# Mutating a minibinder against 2-C-methyl-D-erythritol 2,4-cyclodiphosphate synthase

The target is 2-C-methyl-D-erythritol 2,4-cyclodiphosphate synthase from Parabacteroides distasonis.

Target sequence: MKIRVGFGYDVHALVPDRELWLGGIKIEHTLGLLGHSDADVLIHAICDALLGAANMRDIGYHFPDTAGEYKNIDSKILLRDTMRLLREAGYELGNIDATVAAERPKLNPHIPLMKKTLAEVMNVDEEDISIKATTTEKLGFTGRQEGISAYATVLIQRMGS

Starting binder: RSFLDYLSEETLEAILERMLRKFKENGIEMTPEDAGDELVLVIKAMAGGSAEEARELYRRLKKRAKNPRQKRIVELAERRLKELGYI

This is the structural model for those sequences.
């Protein structure tokens, strides 16, 4: 059984007058993430990692910002499509280790619902999804609450090949 | 067996390029210091709190930095990692 590793990274600016979507759920906050889609930075990093592990380029190749069909799209749809692409190529998820770097809001209370939501979207075991919120240590733009970043490492395995 | 053993050198090069590309794509004006600090956070997350894995990942990333901008970012990350006690 062949194991493949992927890494994904995404970042979006925090701005007023946008909803905050992280990990497929809406989080009440005074700022939201700016982007063409709903700007769910955690889902985007996971998609990027999955596509990279499968040698399928990146999220921007598959879901370009220039396409009107993705404007304001719910990123859970992008994740569902990414999993379809993986499975069509004969891959299944091994596990996900993802981190969200945000000074505010506090994310730990939301992590269980994020894991449940993503597992349902991906049709995988919730136990295969690890999500961590890390302190920014007051570093950089995340420490100044100017943006949120996310990083994901995934393992995938070829099934039946 | 360390997670780092599964990372290809091409993946390591891509970390630096993806970060810089994503900042440009999202219109975030990034000082070299901000980029260095972001690289510190990425290294910390991938190393899972292991100082030894953080040092090894940093060393490999430093070797793969190909242009003056990437080298400056890695240099600033090194300084911050030392300040934080990771290296």
């Amino acid at each position: 059984m062949k194991i493949r590793v992927g890494f994904g990274y995404d970042v979006h600016a925090l701005v007023p007058d946008r909803e905050l979507w992280l990990g497929g759920i809406k989080i009440e906050h005074t700022l939201g993430l700016l982007g063409h889609s709903d700007a769910d930075v955690l889902i985007h990093a996971i998609c990027d990692a999955l596509l990279g592990a499968a040698n399928m380029r990146d999220i921007g190749y598959h879901f370009p910002d220039t396409a009107g069909e993705y404007k304001n799209i719910d990123s859970k749809i992008l994740l569902r499509d990414t999993m379809r692409l993986l499975r069509e190529a004969g891959y299944e998820l091994g596990n996900i280790d993802a981190t969200v770097a945000a000074e505010r809001p506090k994310l730990n209370p939301h992590i269980p619902l994020m894991k449940k939501t993503l597992a349902e979207v991906m049709n995988v075991d919730e136990e295969d999804i690890s999500i961590k919120a890390t302190t920014t240590e007051k570093l950089g733009f995340t420490g100044r609450q100017e943006g949120i970043s996310a990083y994901a490492t995934v393992l995938i395995q070829r099934m039946g090949s | 067996r360390s997670f780092l053993d599964y990372l290809s050198e091409e993946t390591l090069e891509a970390i630096l390029e993806r970060m810089l590309r994503k900042f440009k794509e999202n219109g975030i004006e990034m000082t070299p210091e901000d980029a260095g600090d972001e690289l510190v956070l990425v290294i910390k997350a991938m190393a899972g709190g292991s100082a030894e894995e953080a040092r090894e990942l940093y060393r490999r990333l430093k070797k793969r930095a190909k242009n003056p901008r990437q080298k400056r970012i890695v240099e600033l990350a090194e300084r911050r990692l030392k300040e934080l006690g990771y290296i």

Every structure and binding outcome here is computed, and none has been measured.

Step 1. With Phe3 to Val and Asp34 to Phe in place, the binder is predicted to underperform the parent sequence, here the starting design. Its Phe3 had rested on target Thr153, and its Asp34 had paired with target Arg144. Either loss could matter, but the variant cannot be placed reliably.

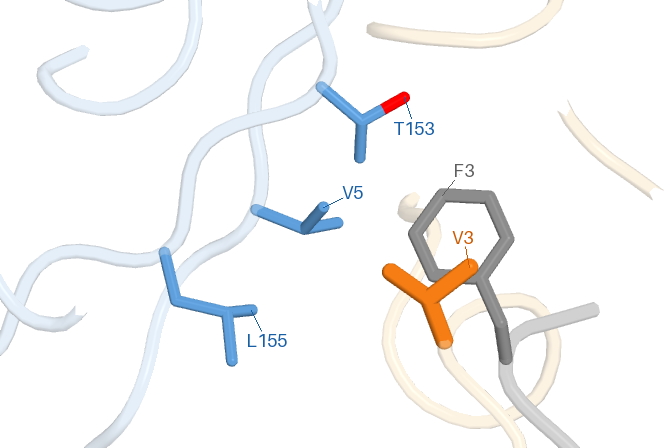
Phe3 to Val near target Val5, Thr153 and Leu155, with the old side chain gray, the new one orange and target residues blue. The close-ups each come from a single predicted structure, whose polar contacts are dashed; a bond that most other predictions lack is treated as absent in the text.

Step 2. If we introduce Arg21 to Phe and Ile28 to Lys, we see looser predicted binding. The binder shifts, and its Arg21 salt bridge to target Asp58 is gone. Where Ile28 covered target Val11 and Ala13, lysine pairs with Glu146 but approaches the like-charged Arg144, probably a poor trade.

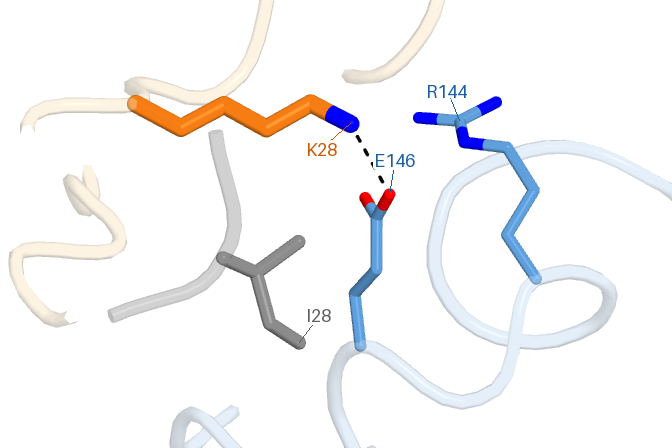
Ile28 to Lys near target Arg144 and Glu146, with the old binder overlaid on the new pose.

Step 3. The variant with Glu9 to Asp, Ile28 to Met and Leu41 to Met is predicted to associate more readily, and becomes the parent sequence. Binder Met28 keeps target Val11 and Ala13 and adds Phe141, Met41 exchanges target Leu139 for Tyr151, and Asp9 makes no lasting contact. Methionine's flexible reach may help, though no mutation is isolated.

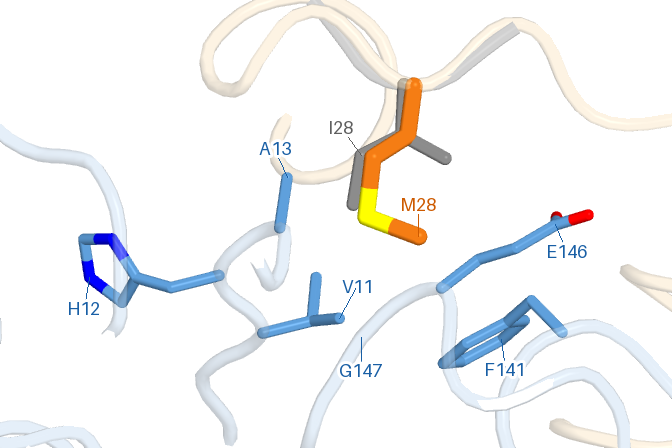
Ile28 to Met among target Val11, Ala13 and Phe141.

Step 4. The modelled complex bearing Phe23 to Met is likely looser than with the parent sequence. Both side chains touch target Val11 and Phe141, so the ring may simply fill that space better in this background.

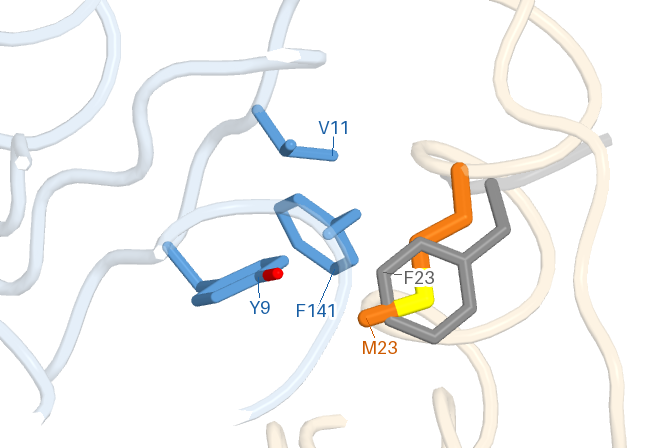
Phe23 to Met beside target Tyr9, Val11 and Phe141.

Step 5. Combining Phe3 to Thr, Glu38 to Lys and Val42 to Met seems to hurt predicted binding badly. No dependable placement emerges. Binder Glu38 had hydrogen-bonded to target Tyr9, Ser149 and Tyr151. Lysine cannot accept bonds from those hydroxyls, making it a likely but unproven culprit.

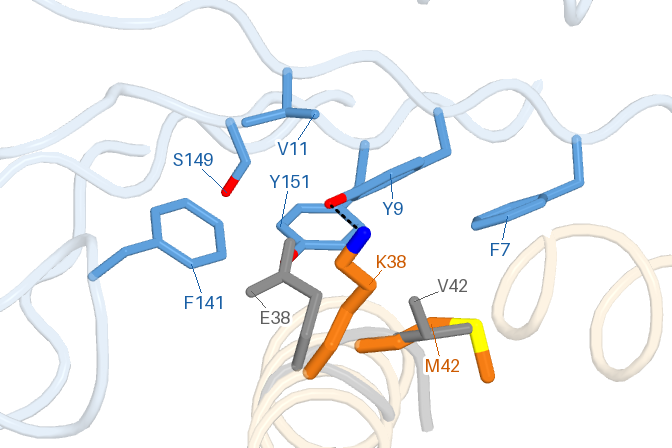
Glu38 to Lys and Val42 to Met near target Phe7, Tyr9, Ser149 and Tyr151.

Step 6. Against the parent sequence, the variant with Met41 to Phe, Lys44 to Phe and Met46 to Ile ranks lower for predicted binding. Binder positions 41 and 46 keep their partners, and Phe44 finds none. Binder Glu38 loses its hydrogen bond to target Tyr151, perhaps disturbed by the new ring at 41.

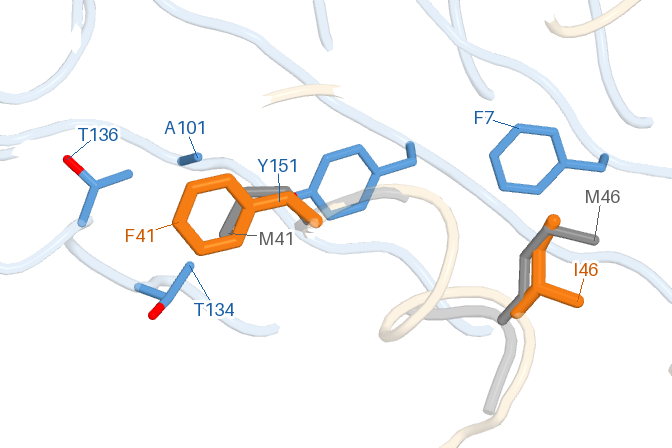
Met41 to Phe and Met46 to Ile near target Phe7, Thr136 and Tyr151.

Step 7. With Met19 to Ile, Met28 to Ile and Thr31 to Ser, the binder is expected to underperform the parent sequence. Both isoleucines retain the old contacts, and Ser31 stays off the target, so the mutated sites explain little. Elsewhere, binder Tyr6 leaves target Ile3, and the Glu38 bond to target Tyr151 breaks.

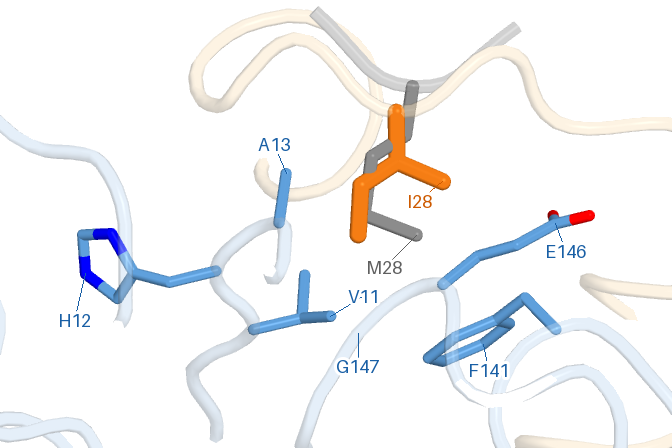
Met28 to Ile among target Val11, His12, Ala13 and Phe141.

Step 8. If we introduce Leu7 to Ile, Arg18 to Gln and Met19 to Ile, predicted binding holds steady, and the parent sequence stays. Binder position 18 gives up its bonds to target Asp48 and the Phe7 backbone. Binder Lys22 picks up that aspartate, which may compensate.

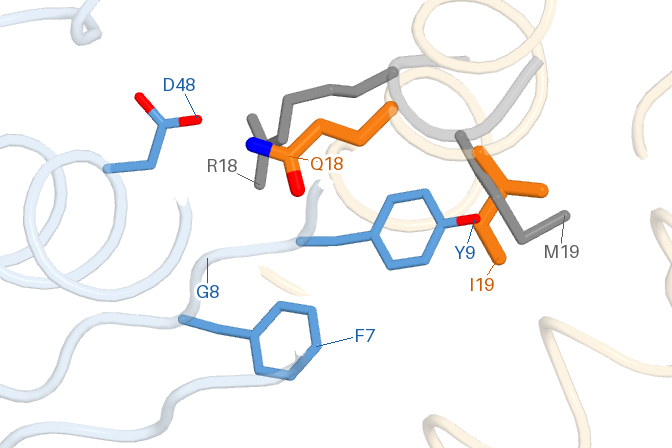
Arg18 to Gln and Met19 to Ile near target Phe7, Tyr9 and Asp48.

Step 9. The variant with Leu7 to Val, Phe23 to Met and Val42 to Thr is predicted to associate slightly less readily than the parent sequence. Binder Val7 and Met23 only graze the target, and Thr42 lacks valine's contact with target Tyr9. Thinner hydrophobic packing plausibly accounts for the dip.

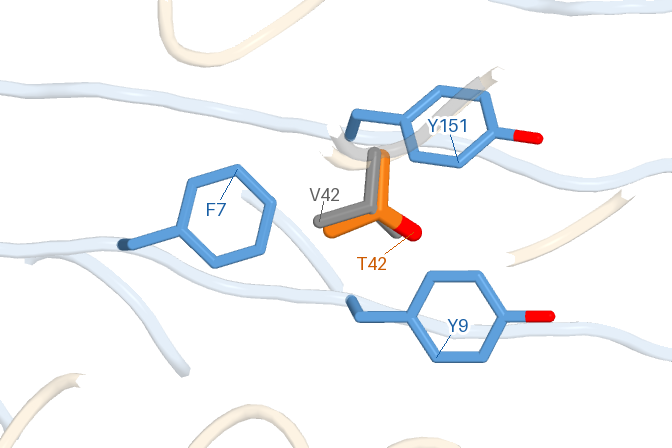
Val42 to Thr beside target Phe7, Tyr9 and Tyr151.

Step 10. The modelled complex bearing Val42 to Ala, Ala45 to Thr and Ile87 to Leu is likely tighter, and this becomes the parent sequence. Binder Ala42 retains only target Phe7, while Thr45, a helical turn along, spans target Phe7 and Tyr151. Binder Leu87 stays clear. Redistributing bulk may seat the helix better on these rings.

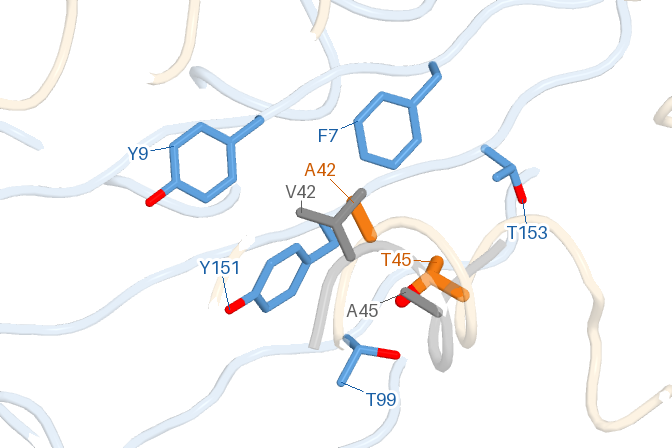
Ala45 to Thr and Val42 to Ala near target Phe7, Tyr9 and Tyr151.

Step 11. The Leu7 to Val mutation seems to hurt predicted binding. Leucine rests against target Val5, which the shorter valine scarcely reaches, suggesting that length matters in this binder loop.

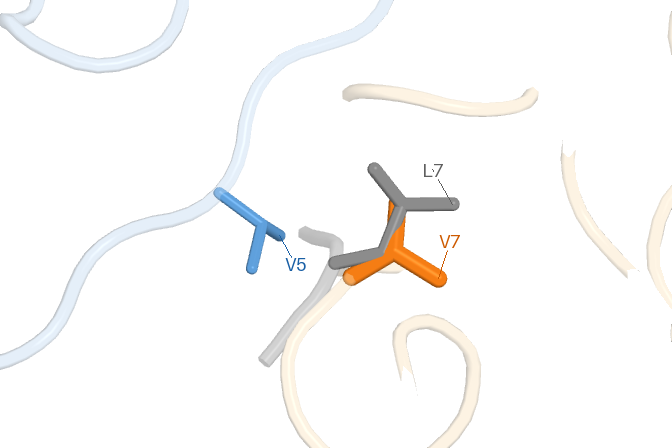
Leu7 to Val beside target Val5.

Step 12. Compared with the parent sequence, the variant with Met28 to Ile and Met41 to Phe ranks lower for computed binding. Binder position 28 loses target Gly147, although Phe41 adds target Thr136. Each mutation also appeared in an earlier setback, hinting that methionine suits both sites.

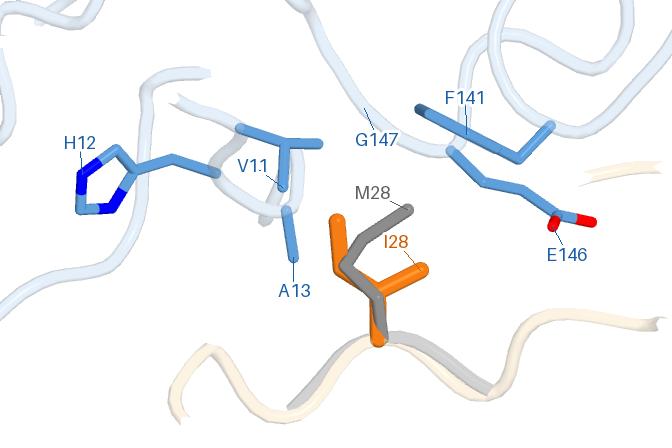
Met28 to Ile near target Val11, Phe141 and Gly147.

Step 13. With Thr45 to Ala in place, the binder is predicted to match the parent sequence, which is kept. Alanine loses target Phe7 but holds Tyr151. The gain in step 10 therefore probably owes little to threonine.

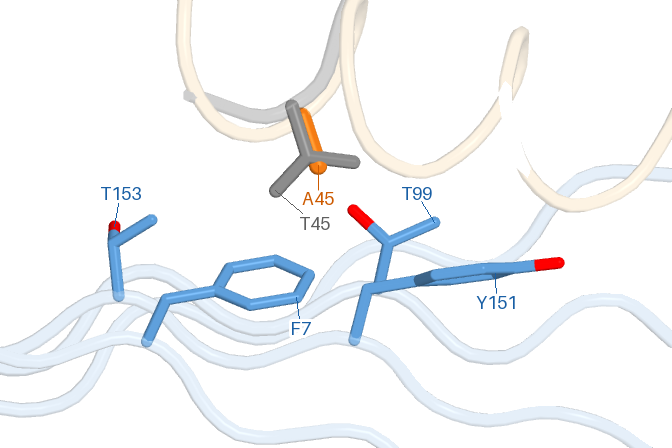
Thr45 to Ala beside target Phe7 and Tyr151.

Step 14. If we introduce Phe3 to Asn, Lys22 to Arg and Asp34 to Ile, we see far looser predicted binding. Binder Arg22 still pairs with target Asp10, but Ile34 cannot form the salt bridge to target Arg144, and Asn3 puts a polar group against target Val5. Altering positions 3 and 34 together also fared poorly in step 1.

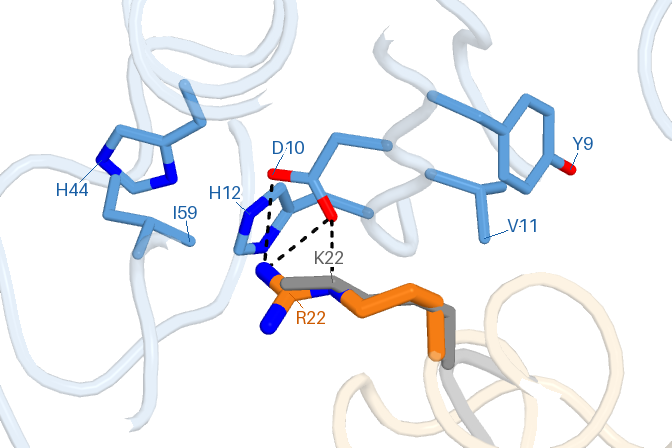
Lys22 to Arg near target Tyr9 and Asp10.

Step 15. The variant with Phe23 to Met and Glu53 to Asp is predicted to associate far more readily, and becomes the parent sequence. Binder Met23 now lies on target Tyr9, Met30 covers target Val11, and Asp53 has no stable partner. Unlike in step 4, binder position 42 is alanine, which may leave methionine room beside that tyrosine, though Asp53 could contribute indirectly.

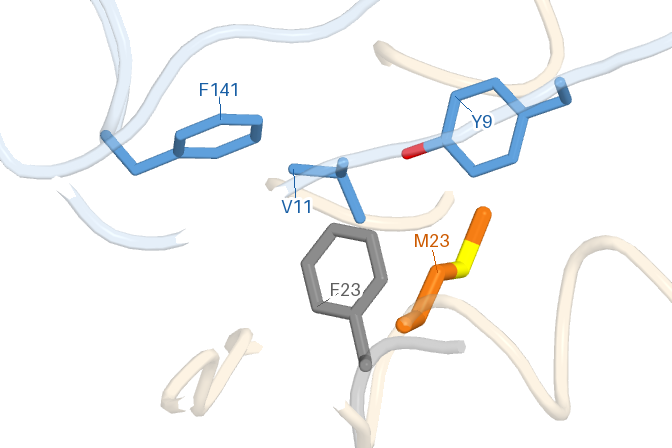
Phe23 to Met among target Tyr9, Val11 and Phe141.

Step 16. The modelled complex bearing Lys22 to Asn and Ala42 to Val is likely about as tight as with the parent sequence, which stays. Binder position 22 loses its salt bridges to target Asp10 and Asp48. In possible compensation, binder Arg18 takes over target Asp10, and Val42 adds target Tyr9 and Tyr151.

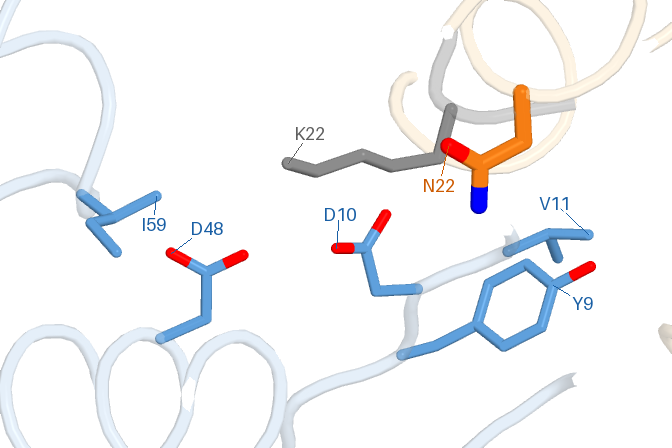
Lys22 to Asn near target Tyr9, Asp10 and Asp48.

Step 17. The Arg64 to Ala mutation seems to help predicted binding slightly, and is kept. Neither side chain, on the binder's third helix, steadily touches the target, so direct contacts do not explain the gain.

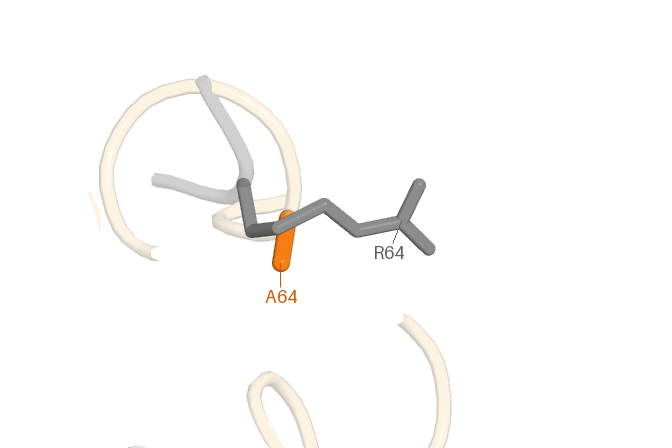
Arg64 to Ala, with no target residue near enough to draw.

This last variant is the best overall, predicted to bind far better than the starting design.

Final binder: RSFLDYLSDETLEAILERMLRKMKENGMEMTPEDAGDELVMAIKTMAGGSAEDARELYRRLKKAAKNPRQKRIVELAERRLKELGYL

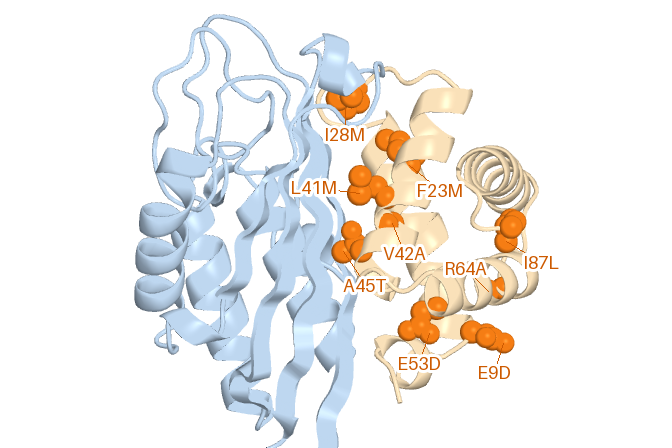
The final complex, with the target pale blue, the binder pale orange and side chains that differ from the start as orange spheres.

The predictions favor hydrophobic cover across the target's strands. Binder Phe3, Tyr6 and Leu7 gather around target Val5, while binder Ile15, Met19, Met41, Ala42, Thr45 and Met46 cover target Phe7, Tyr9 and Tyr151. Flexible methionine appears to suit binder position 28, against target Val11, Ala13 and Phe141. At binder position 23 its value depends on context, with a gain seen only alongside Ala42 and Asp53, whereas position 45 accepts alanine or threonine.

They also favor acidic binder residues at 38, for the hydroxyls of target Tyr9, Ser149 and Tyr151, and at 34, opposite target Arg144. Basic residues at binder positions 18, 21 and 22 meet target Asp10, Asp48 and Asp58, and 18 and 22 seem able to cover for each other.

The predictions argue against shortening binder Leu7 to valine. Less certainly, because these mutations came in combinations, they disfavor losing the ring at 3 or the acid at 34, lysine at 28 or 38, and phenylalanine at 41.